The target is a DUF3168 domain-containing protein from a marine sediment metagenome, possibly a single domain of it.

Target sequence: MTLHEAIGYRLINSTDITALVSAAKITHGDRPQGGVPCINFFMAGYIPIANGVVESTLFQISCRAAKAEDAVAIAREVAFLFHNLKAVVNGFDFRMGTVENQLLLKEPDTELWHVPIDIRFSNLDSTVN

Starting binder sequence: SEKERKKTRFPASIITIVAKSGKDYQQLRKLNRKYQKKLDEEMEKYKDLNDEEEIRKVFEKIREKLEKELLKEIKEKGLEGPSVRFDLFIR

Folding the sequences together gives this model.
């Protein structure tokens, strides 16, 4: 299981998240079709450490909704799932997850509310001992 | 200590900067990261507290200090307009 699959697994299996955002609206990569509320997440940066044995990977988890209050509520549950995360989730070892920032923005084109959450994950590269 | 499954009994504290536009996004990201780290470091000193009321009291004290510092730095850097929000999650 890769890091992005583990992130997706944790999001979809959170009843607090799925009470706010349908699992079908939680996607890796591009934003899902069919409007809001929705979550998409993607890798925004990558730093190998110790000759590739340890990875530092930045993900953005973007929460969008028609109302600012709803976008913030989704983002709070996402932050709660991942901030200071040290756990094995479905066989993936989250050695540390850290929310580095989160901002509330109104998108001018769509008038949707957007909370982009930057989360840094530390993990072992499964292809290197 | 009653229920273990519904939510983890691990307090988390998060800073949200409310900017409403992306004008100063990169500078505000850096400030958010700086103060989120400060908040995490302060809260870590109290990670062994298990009384919700005491945790909330500690959080409010830290929040008052850091919010004041953050808003001051926003103003000093000419980034006025944003407000800030501190949230505490306890399971």
């Amino acid at each position: 299981m890769t890091l992005h699959e583990a992130i997706g697994y944790r999001l979809i299996n959170s009843t607090d998240i799925t009470a706010l955002v349908s699992a079908a609206k939680i996607t890796h990569g591009d934003r899902p079709q069919g409007g809001v509320p929705c979550i998409n997440f993607f890798m925004a940066g990558y730093i190998p450490i110790a000759n590739g044995v340890v990875e530092s990977t930045l993900f953005q988890i973007s929460c969008r909704a028609a109302k600012a209050e709803d976008a913030v509520a989704i983002a709070r549950e996402v932050a709660f799932l991942f901030h200071n995360l040290k756990a094995v989730v479905n066989g993936f070892d989250f050695r540390m997850g850290t929310v580095e920032n989160q901002l509330l923005l109104k998108e001018p084109d769509t008038e949707l509310w957007h909370v982009p959450i930057d989360i840094r994950f530390s993990n072992l590269d499964s292809t290197v001992n | 200590s009653e229920k273990e499954r519904k939510k983890t009994r691990f307090p988390a504290s998060i800073i949200t900067i409310v900017a409403k536009s992306g004008k100063d996004y990169q500078q505000l990201r850096k400030l958010n990261r700086k103060y989120q780290k400060k908040l995490d470091e302060e809260m870590e000193k109290y990670k062994d507290l298990n009384d919700e009321e005491e945790i909330r009291k500690v959080f409010e004290k830290i929040r008052e200090k850091l919010e004041k510092e953050l808003l001051k730095e926003i103003k000093e850097k000419g980034l006025e307009g944003p407000s800030v929000r501190f949230d505490l999650f306890i399971r």

All structures and binding outcomes described here are computational predictions, and none has been measured.

## Candidate 1: I15->L

The starting binder serves as the reference, the best design so far, to which each swap is applied. Its I15 lies in the first strand and only grazes target Q102. The sequence containing I15->L is predicted to bind the target more loosely and is set aside. No reliable bound arrangement emerges, so contacts cannot explain the loss. Isoleucine's branching near the backbone may suit the strand better than leucine's shape does.

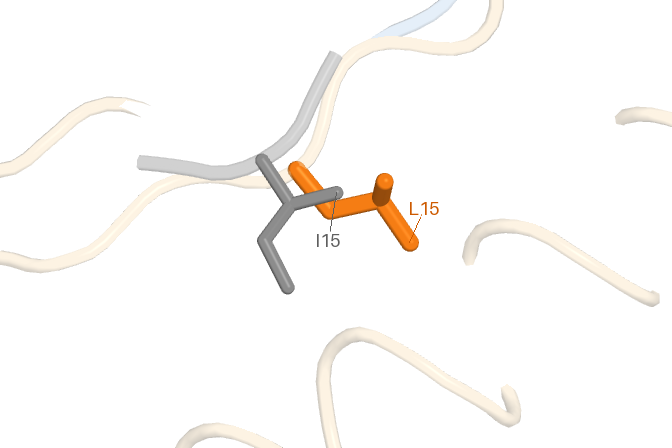
The I15->L swap, with the old side chain gray and the new one orange; target residues, blue in these close-ups, are too distant to appear here. Dashes in these pictures mark polar contacts in a single prediction; the text follows the consensus of the predictions, so the two can differ.

## Candidate 2: F89->E

Binder F89, in the second strand, rests against R76 and F80 of a target helix. In the F89->E variant, the predicted hold on the target is about the same, and the reference stays. Glutamate keeps the contact with F80 but not R76. Binder A12 and I14 also reach F80, while I14 leaves target Q102. This redistribution may compensate for the missing ring.

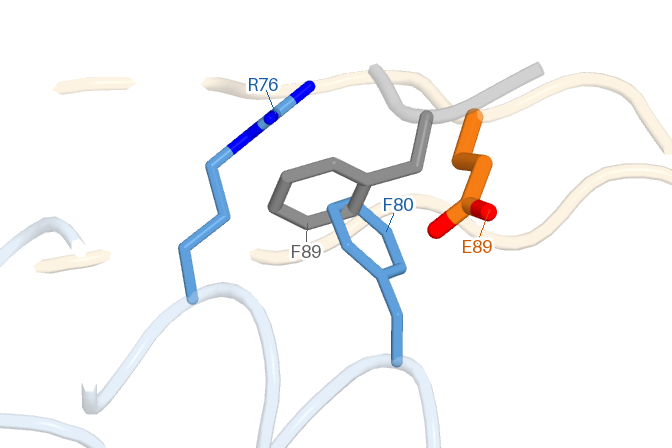
The F89->E swap with target R76 and F80.

## Candidate 3: Q36->P

Binder Q36, in the first helix, lies against target H83 and hydrogen-bonds to it. Per the model, Q36->P probably impairs recognition of the target, and it is not kept. The complex is too uncertain to inspect. Proline lacks glutamine's polar amide and tends to disrupt helices, either of which could account for the result.

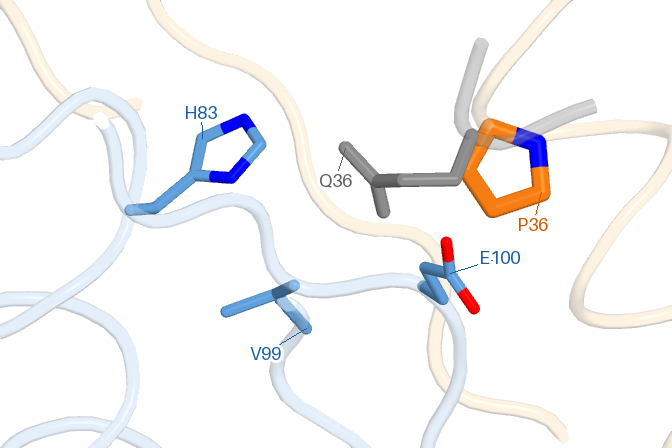
The Q36->P swap with target H83, V99 and E100.

## Candidate 4: Q36->E

This swap changes the same binder glutamine, the partner of target H83, to an acid of similar size. It seems from the prediction that the Q36->E variant binds less strongly than the reference, which remains in place. Again there is no trustworthy complex. Glutamate is compatible with a helix, but it cannot donate a hydrogen bond and brings negative charge near target E100. Loss of the neutral amide is a plausible cost common to both swaps.

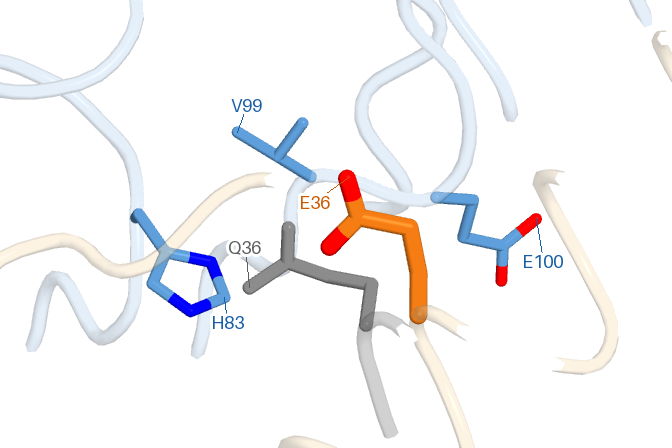
The Q36->E swap with target H83, V99 and E100.

## Candidate 5: R29->S

Binder R29, in the first helix, lies along target N101 and forms a salt bridge with target D118. The sequence containing R29->S is predicted to bind far more tightly and becomes the reference. Serine gives up the salt bridge and hydrogen-bonds to N101. Binder T16 and I17 now meet target L103, while binder R33 gains contact with N101 and loses its salt bridge to target E100. A short side chain probably lets the binder settle closer against this target strand, outweighing the lost charge pairs.

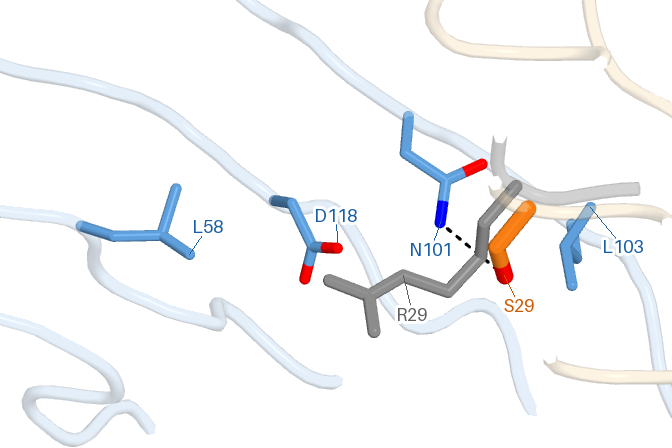
The R29->S swap with target L58, N101, L103 and D118.

## Candidate 6: S29->K

The newly installed binder S29 hydrogen-bonds to target N101. In the S29->K variant, the computed hold on the target is weaker, so serine stays. Lysine behaves much like the original arginine, resting on N101 and pairing with target D118. Binder R33 abandons N101 and D118 for target E100, and binder Y25 gains a hydrogen bond to target Q60. A long cation at 29 appears to compete with R33 for D118.

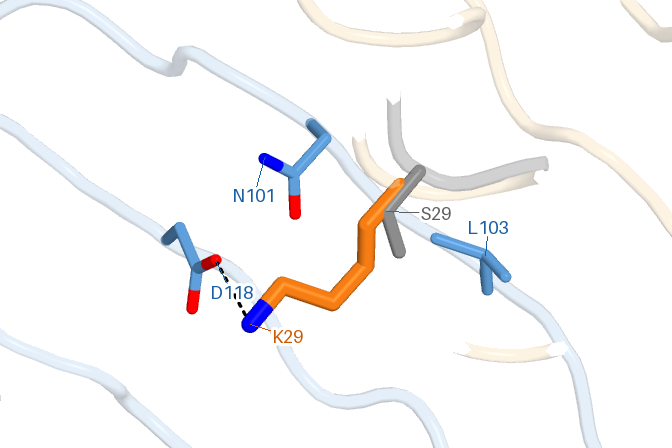
The S29->K swap with target N101, L103 and D118.

## Candidate 7: A19->I

Binder A19, in the loop just after the first strand, makes a backbone hydrogen bond with the backbone of target L104. Per the model, A19->I probably impairs recognition severely, and the swap is discarded. The binder cannot be placed with confidence. Backbone pairing requires a close approach, which a bulky, branched side chain may obstruct.

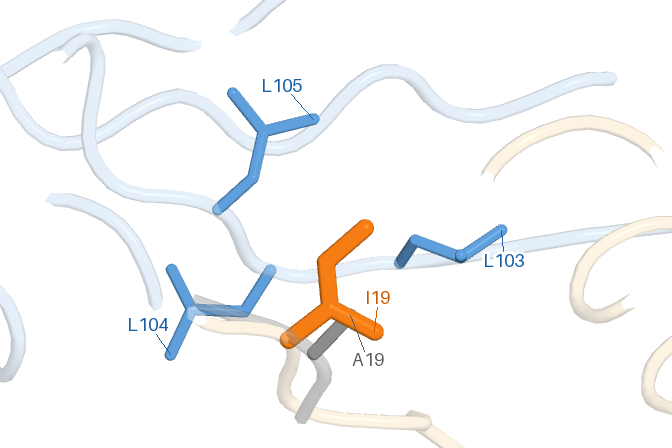
The A19->I swap with target L103, L104 and L105.

## Candidate 8: S13->F

Binder S13, in the first strand, makes only slight contact with target H83. It seems that the S13->F variant binds far less strongly than the reference in the model, and serine is retained. The ring adds no substantial contact with H83, while binder K20 loses its backbone hydrogen bonds to target L104 and K106. Extra bulk here may shift the strand enough to unpair the loop at its far end.

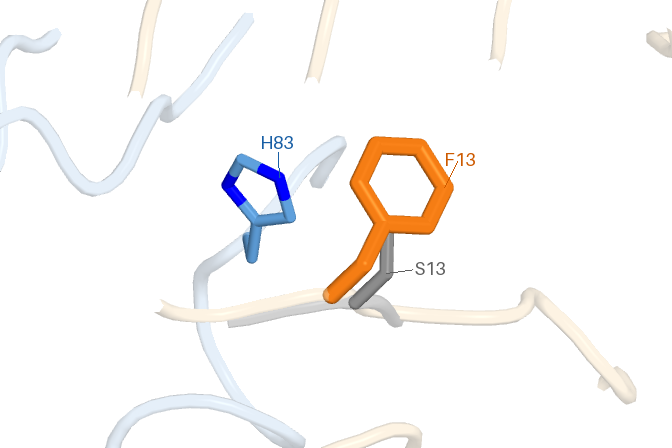
The S13->F swap with target H83.

## Candidate 9: P11->D

Binder P11, in the loop leading into the first strand, just brushes target N84. The sequence containing P11->D is expected to bind far more loosely and is dropped. No dependable complex is obtained. Since proline contributes so little direct contact, its value may lie in restricting the shape of the loop.

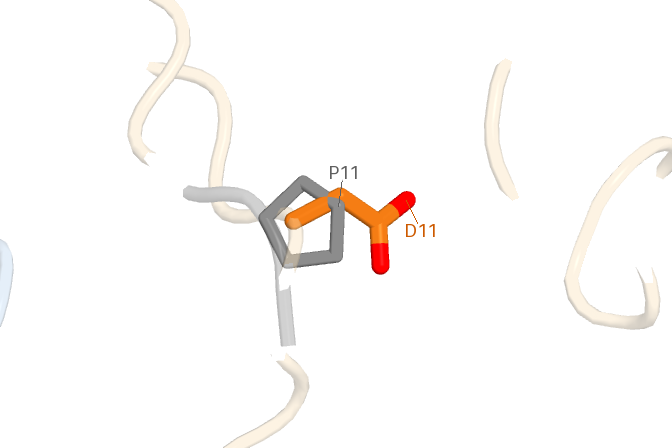
The P11->D swap, with no target residue near enough to draw.

## Candidate 10: D40->K

Binder D40, further along the first helix, hydrogen-bonds to target H83. In the D40->K variant, the modelled hold on the target is weaker, leaving the reference unchanged. Lysine loses that bond and only skims target N84 and T98, and binder K20 again parts from the backbone of target L104 and K106. Aspartate can accept a hydrogen bond from histidine, a role that positively charged lysine is unlikely to fill.

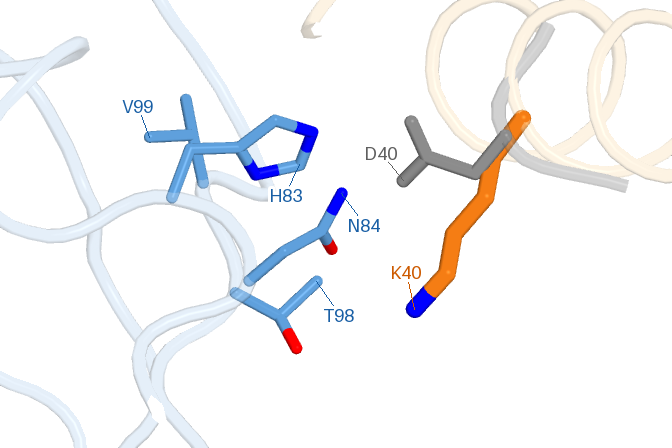
The D40->K swap with target H83, N84, T98 and V99.

## Candidate 11: L28->E

Binder L28, in the first helix, touches target L103 only lightly in the current reference. Per the model, L28->E probably impairs recognition greatly, so leucine stays. Glutamate makes similarly faint contact, and binder K20 loses its backbone bonds to target L104 and K106. The local contacts do little to explain so large a change, although a charge may be poorly tolerated beside the hydrophobic L103 or within the binder's own fold.

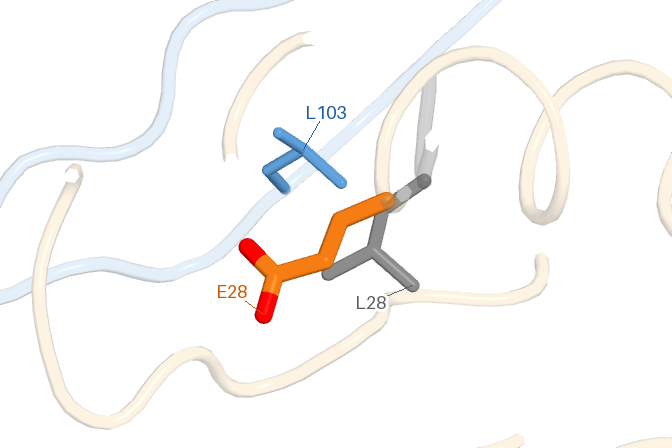
The L28->E swap with target L103.

## Candidate 12: D40->L

Here the binder aspartate that hydrogen-bonds to target H83 is exchanged for a nonpolar residue. It seems from the calculation that the D40->L variant binds far less strongly than the reference, and it is not adopted. Leucine merely grazes target T98, and the backbone bonds from binder K20 to target L104 and K106 disappear. Both lysine and leucine forfeit the H83 bond, suggesting that position 40 needs an acceptor.

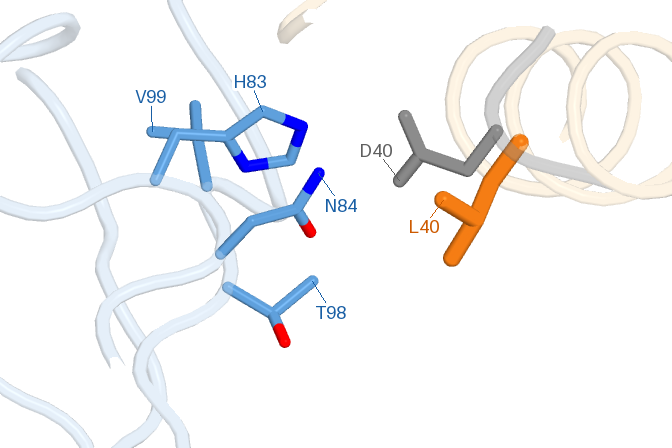
The D40->L swap with target H83, N84, T98 and V99.

## Candidate 13: R85->V

Binder R85, in the second strand, sits near the similarly charged target R76. The sequence containing R85->V is predicted to bind with essentially unchanged tightness, so the reference stands. Valine makes no consistent target contact, while binder Y25 and N32 gain hydrogen bonds to target Q60 and N101, respectively. Removing the charge brings no clear benefit, which suggests that any repulsion is minor.

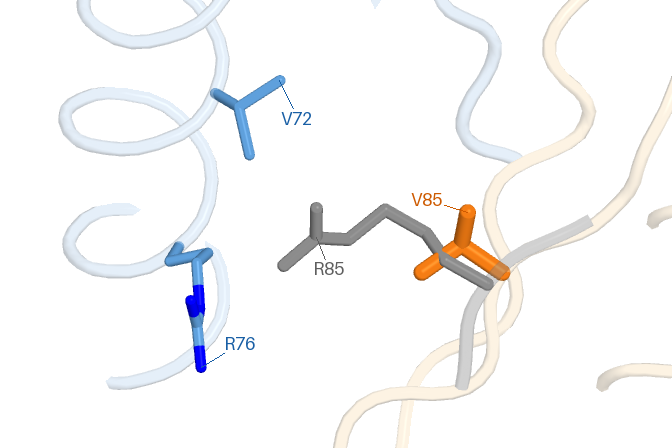
The R85->V swap with target V72 and R76.

## Candidate 14: R85->K

The same binder arginine, close to target R76, now becomes lysine. In the R85->K variant, the predicted hold on the target is about the same, and arginine is kept. The like charges remain neighbors, and binder N32 gains a hydrogen bond to target N101. With valine and lysine both tolerated, this position appears to contribute little.

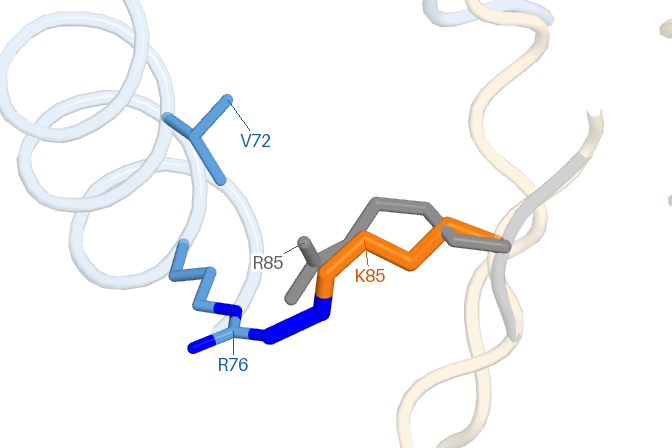
The R85->K swap with target V72 and R76.

## Candidate 15: S13->A

This swap removes the hydroxyl from binder S13, the strand residue in slight contact with target H83. Per the model, S13->A probably enhances recognition greatly, and the variant becomes the reference, carrying R29->S with it. Alanine still only brushes H83, so the changes lie elsewhere. Binder R9 meets target N84, binder F10 meets target F80, and binder N32 hydrogen-bonds to target N101, while binder A12 leaves H83. Taken with the phenylalanine result, this suggests that a small nonpolar residue helps the strand and its preceding loop seat themselves.

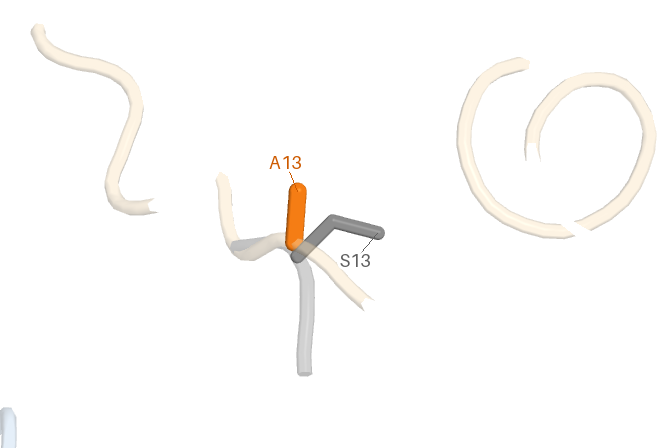
The S13->A swap, with no target residue within drawing range.

## Candidate 16: S29->K

Binder S29, still hydrogen-bonded to target N101, is changed to lysine in the design that now contains A13. It seems that this S29->K variant is also a weaker predicted binder than its reference, and serine remains. Lysine again lies on N101 and pairs with target D118, while binder R33 loses that partner. Binder I17 leaves target L103, and binder N32 loses its bond to N101. New contacts from binder Y25, L28 and R33 to target P116, L103 and the E100 backbone, respectively, apparently fail to compensate.

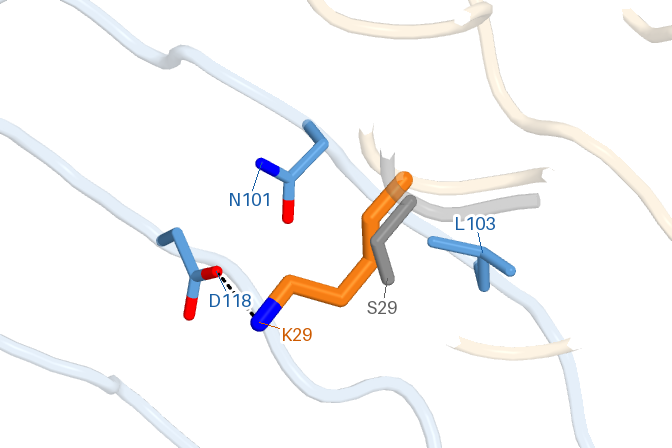
The S29->K swap with target N101, L103 and D118.

## Candidate 17: P11->V

In the present reference, the binder's loop residue P11 has no persistent contact with the target. The sequence containing P11->V is predicted to bind far more loosely and is set aside. Valine likewise makes no lasting contact. Binder A12 regains target H83, but binder R9, L88 and F89 lose interactions with target N84, R76 and A79, respectively. Since both a charged and a nonpolar replacement fare poorly, proline's backbone constraint is probably what matters.

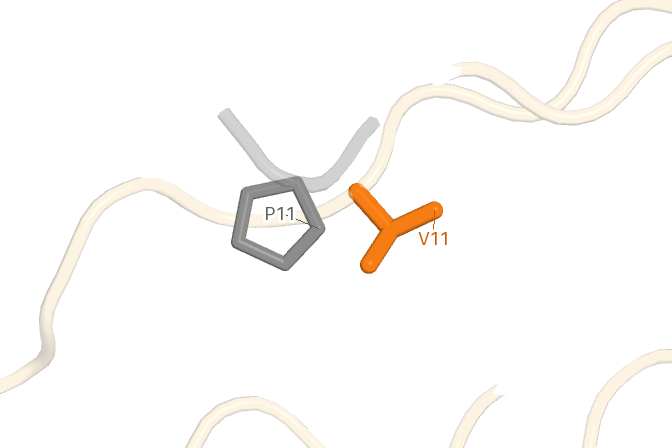
The P11->V swap, with no target residue close enough to show.

## Candidate 18: V18->T

Binder V18, at the end of the first strand, nestles against target L104. In the V18->T variant, the computed hold on the target is weaker, so valine is retained. Threonine still touches L104, but binder K20 loses its backbone bond to that residue, and binder R9 and F10 leave target N84 and F80. The two side chains are similar in shape, so the likely cost is a hydroxyl where a methyl group better suits the neighboring leucine.

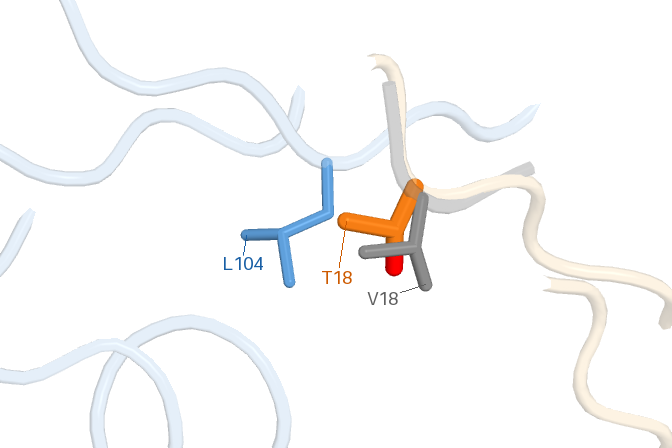
The V18->T swap with target L104.

## The resulting design

The best design overall is candidate 15, which carries S13->A + R29->S. It is predicted to bind far more strongly than the starting binder, with a confidently modelled interface.

Final binder sequence: SEKERKKTRFPAAIITIVAKSGKDYQQLSKLNRKYQKKLDEEMEKYKDLNDEEEIRKVFEKIREKLEKELLKEIKEKGLEGPSVRFDLFIR

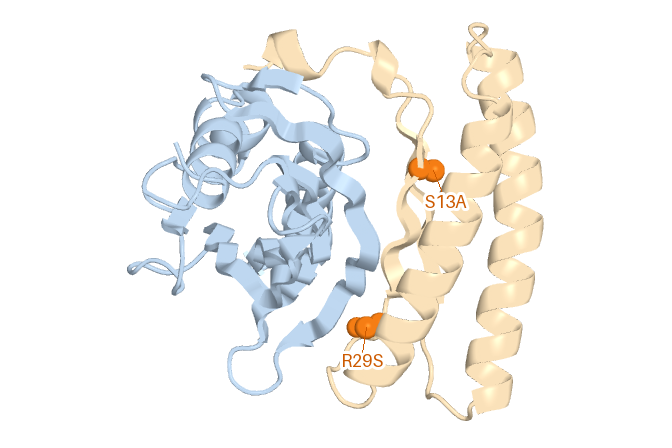
The whole final complex, with the target pale blue, the binder pale orange and the side chains that differ from the start as orange spheres.

## What the target favors

The predictions favor a binder that pairs its backbone with target Q102, L104 and K106, here through I17, A19 and K20. Nonpolar side chains support this pairing: binder I14 contacts target A79, H83 and V99, I17 and Y25 contact target L103, and V18 contacts target L104. Small residues are preferred at binder positions 13 and 19, with alanine the best tried at each. Isoleucine at 15, leucine at 28 and proline at 11 are worth preserving despite their sparse contacts.

Along the binder's first helix, the model prefers a short hydrogen-bonding residue at 29 facing target N101, leaving R33 to pair with target D118. It also favors neutral glutamine at 36 and an acceptor such as aspartate at 40 for target H83. The binder's second strand meets target R76 and F80 through D87, F89 and R91, and appears more forgiving at the positions tested, 85 and 89.

The predictions argue against bulk at binder positions 13 and 19, added polarity at 18 and 28, and replacing P11, Q36 or D40. They also disfavor a long cation at 29, even though it forms a salt bridge with the target.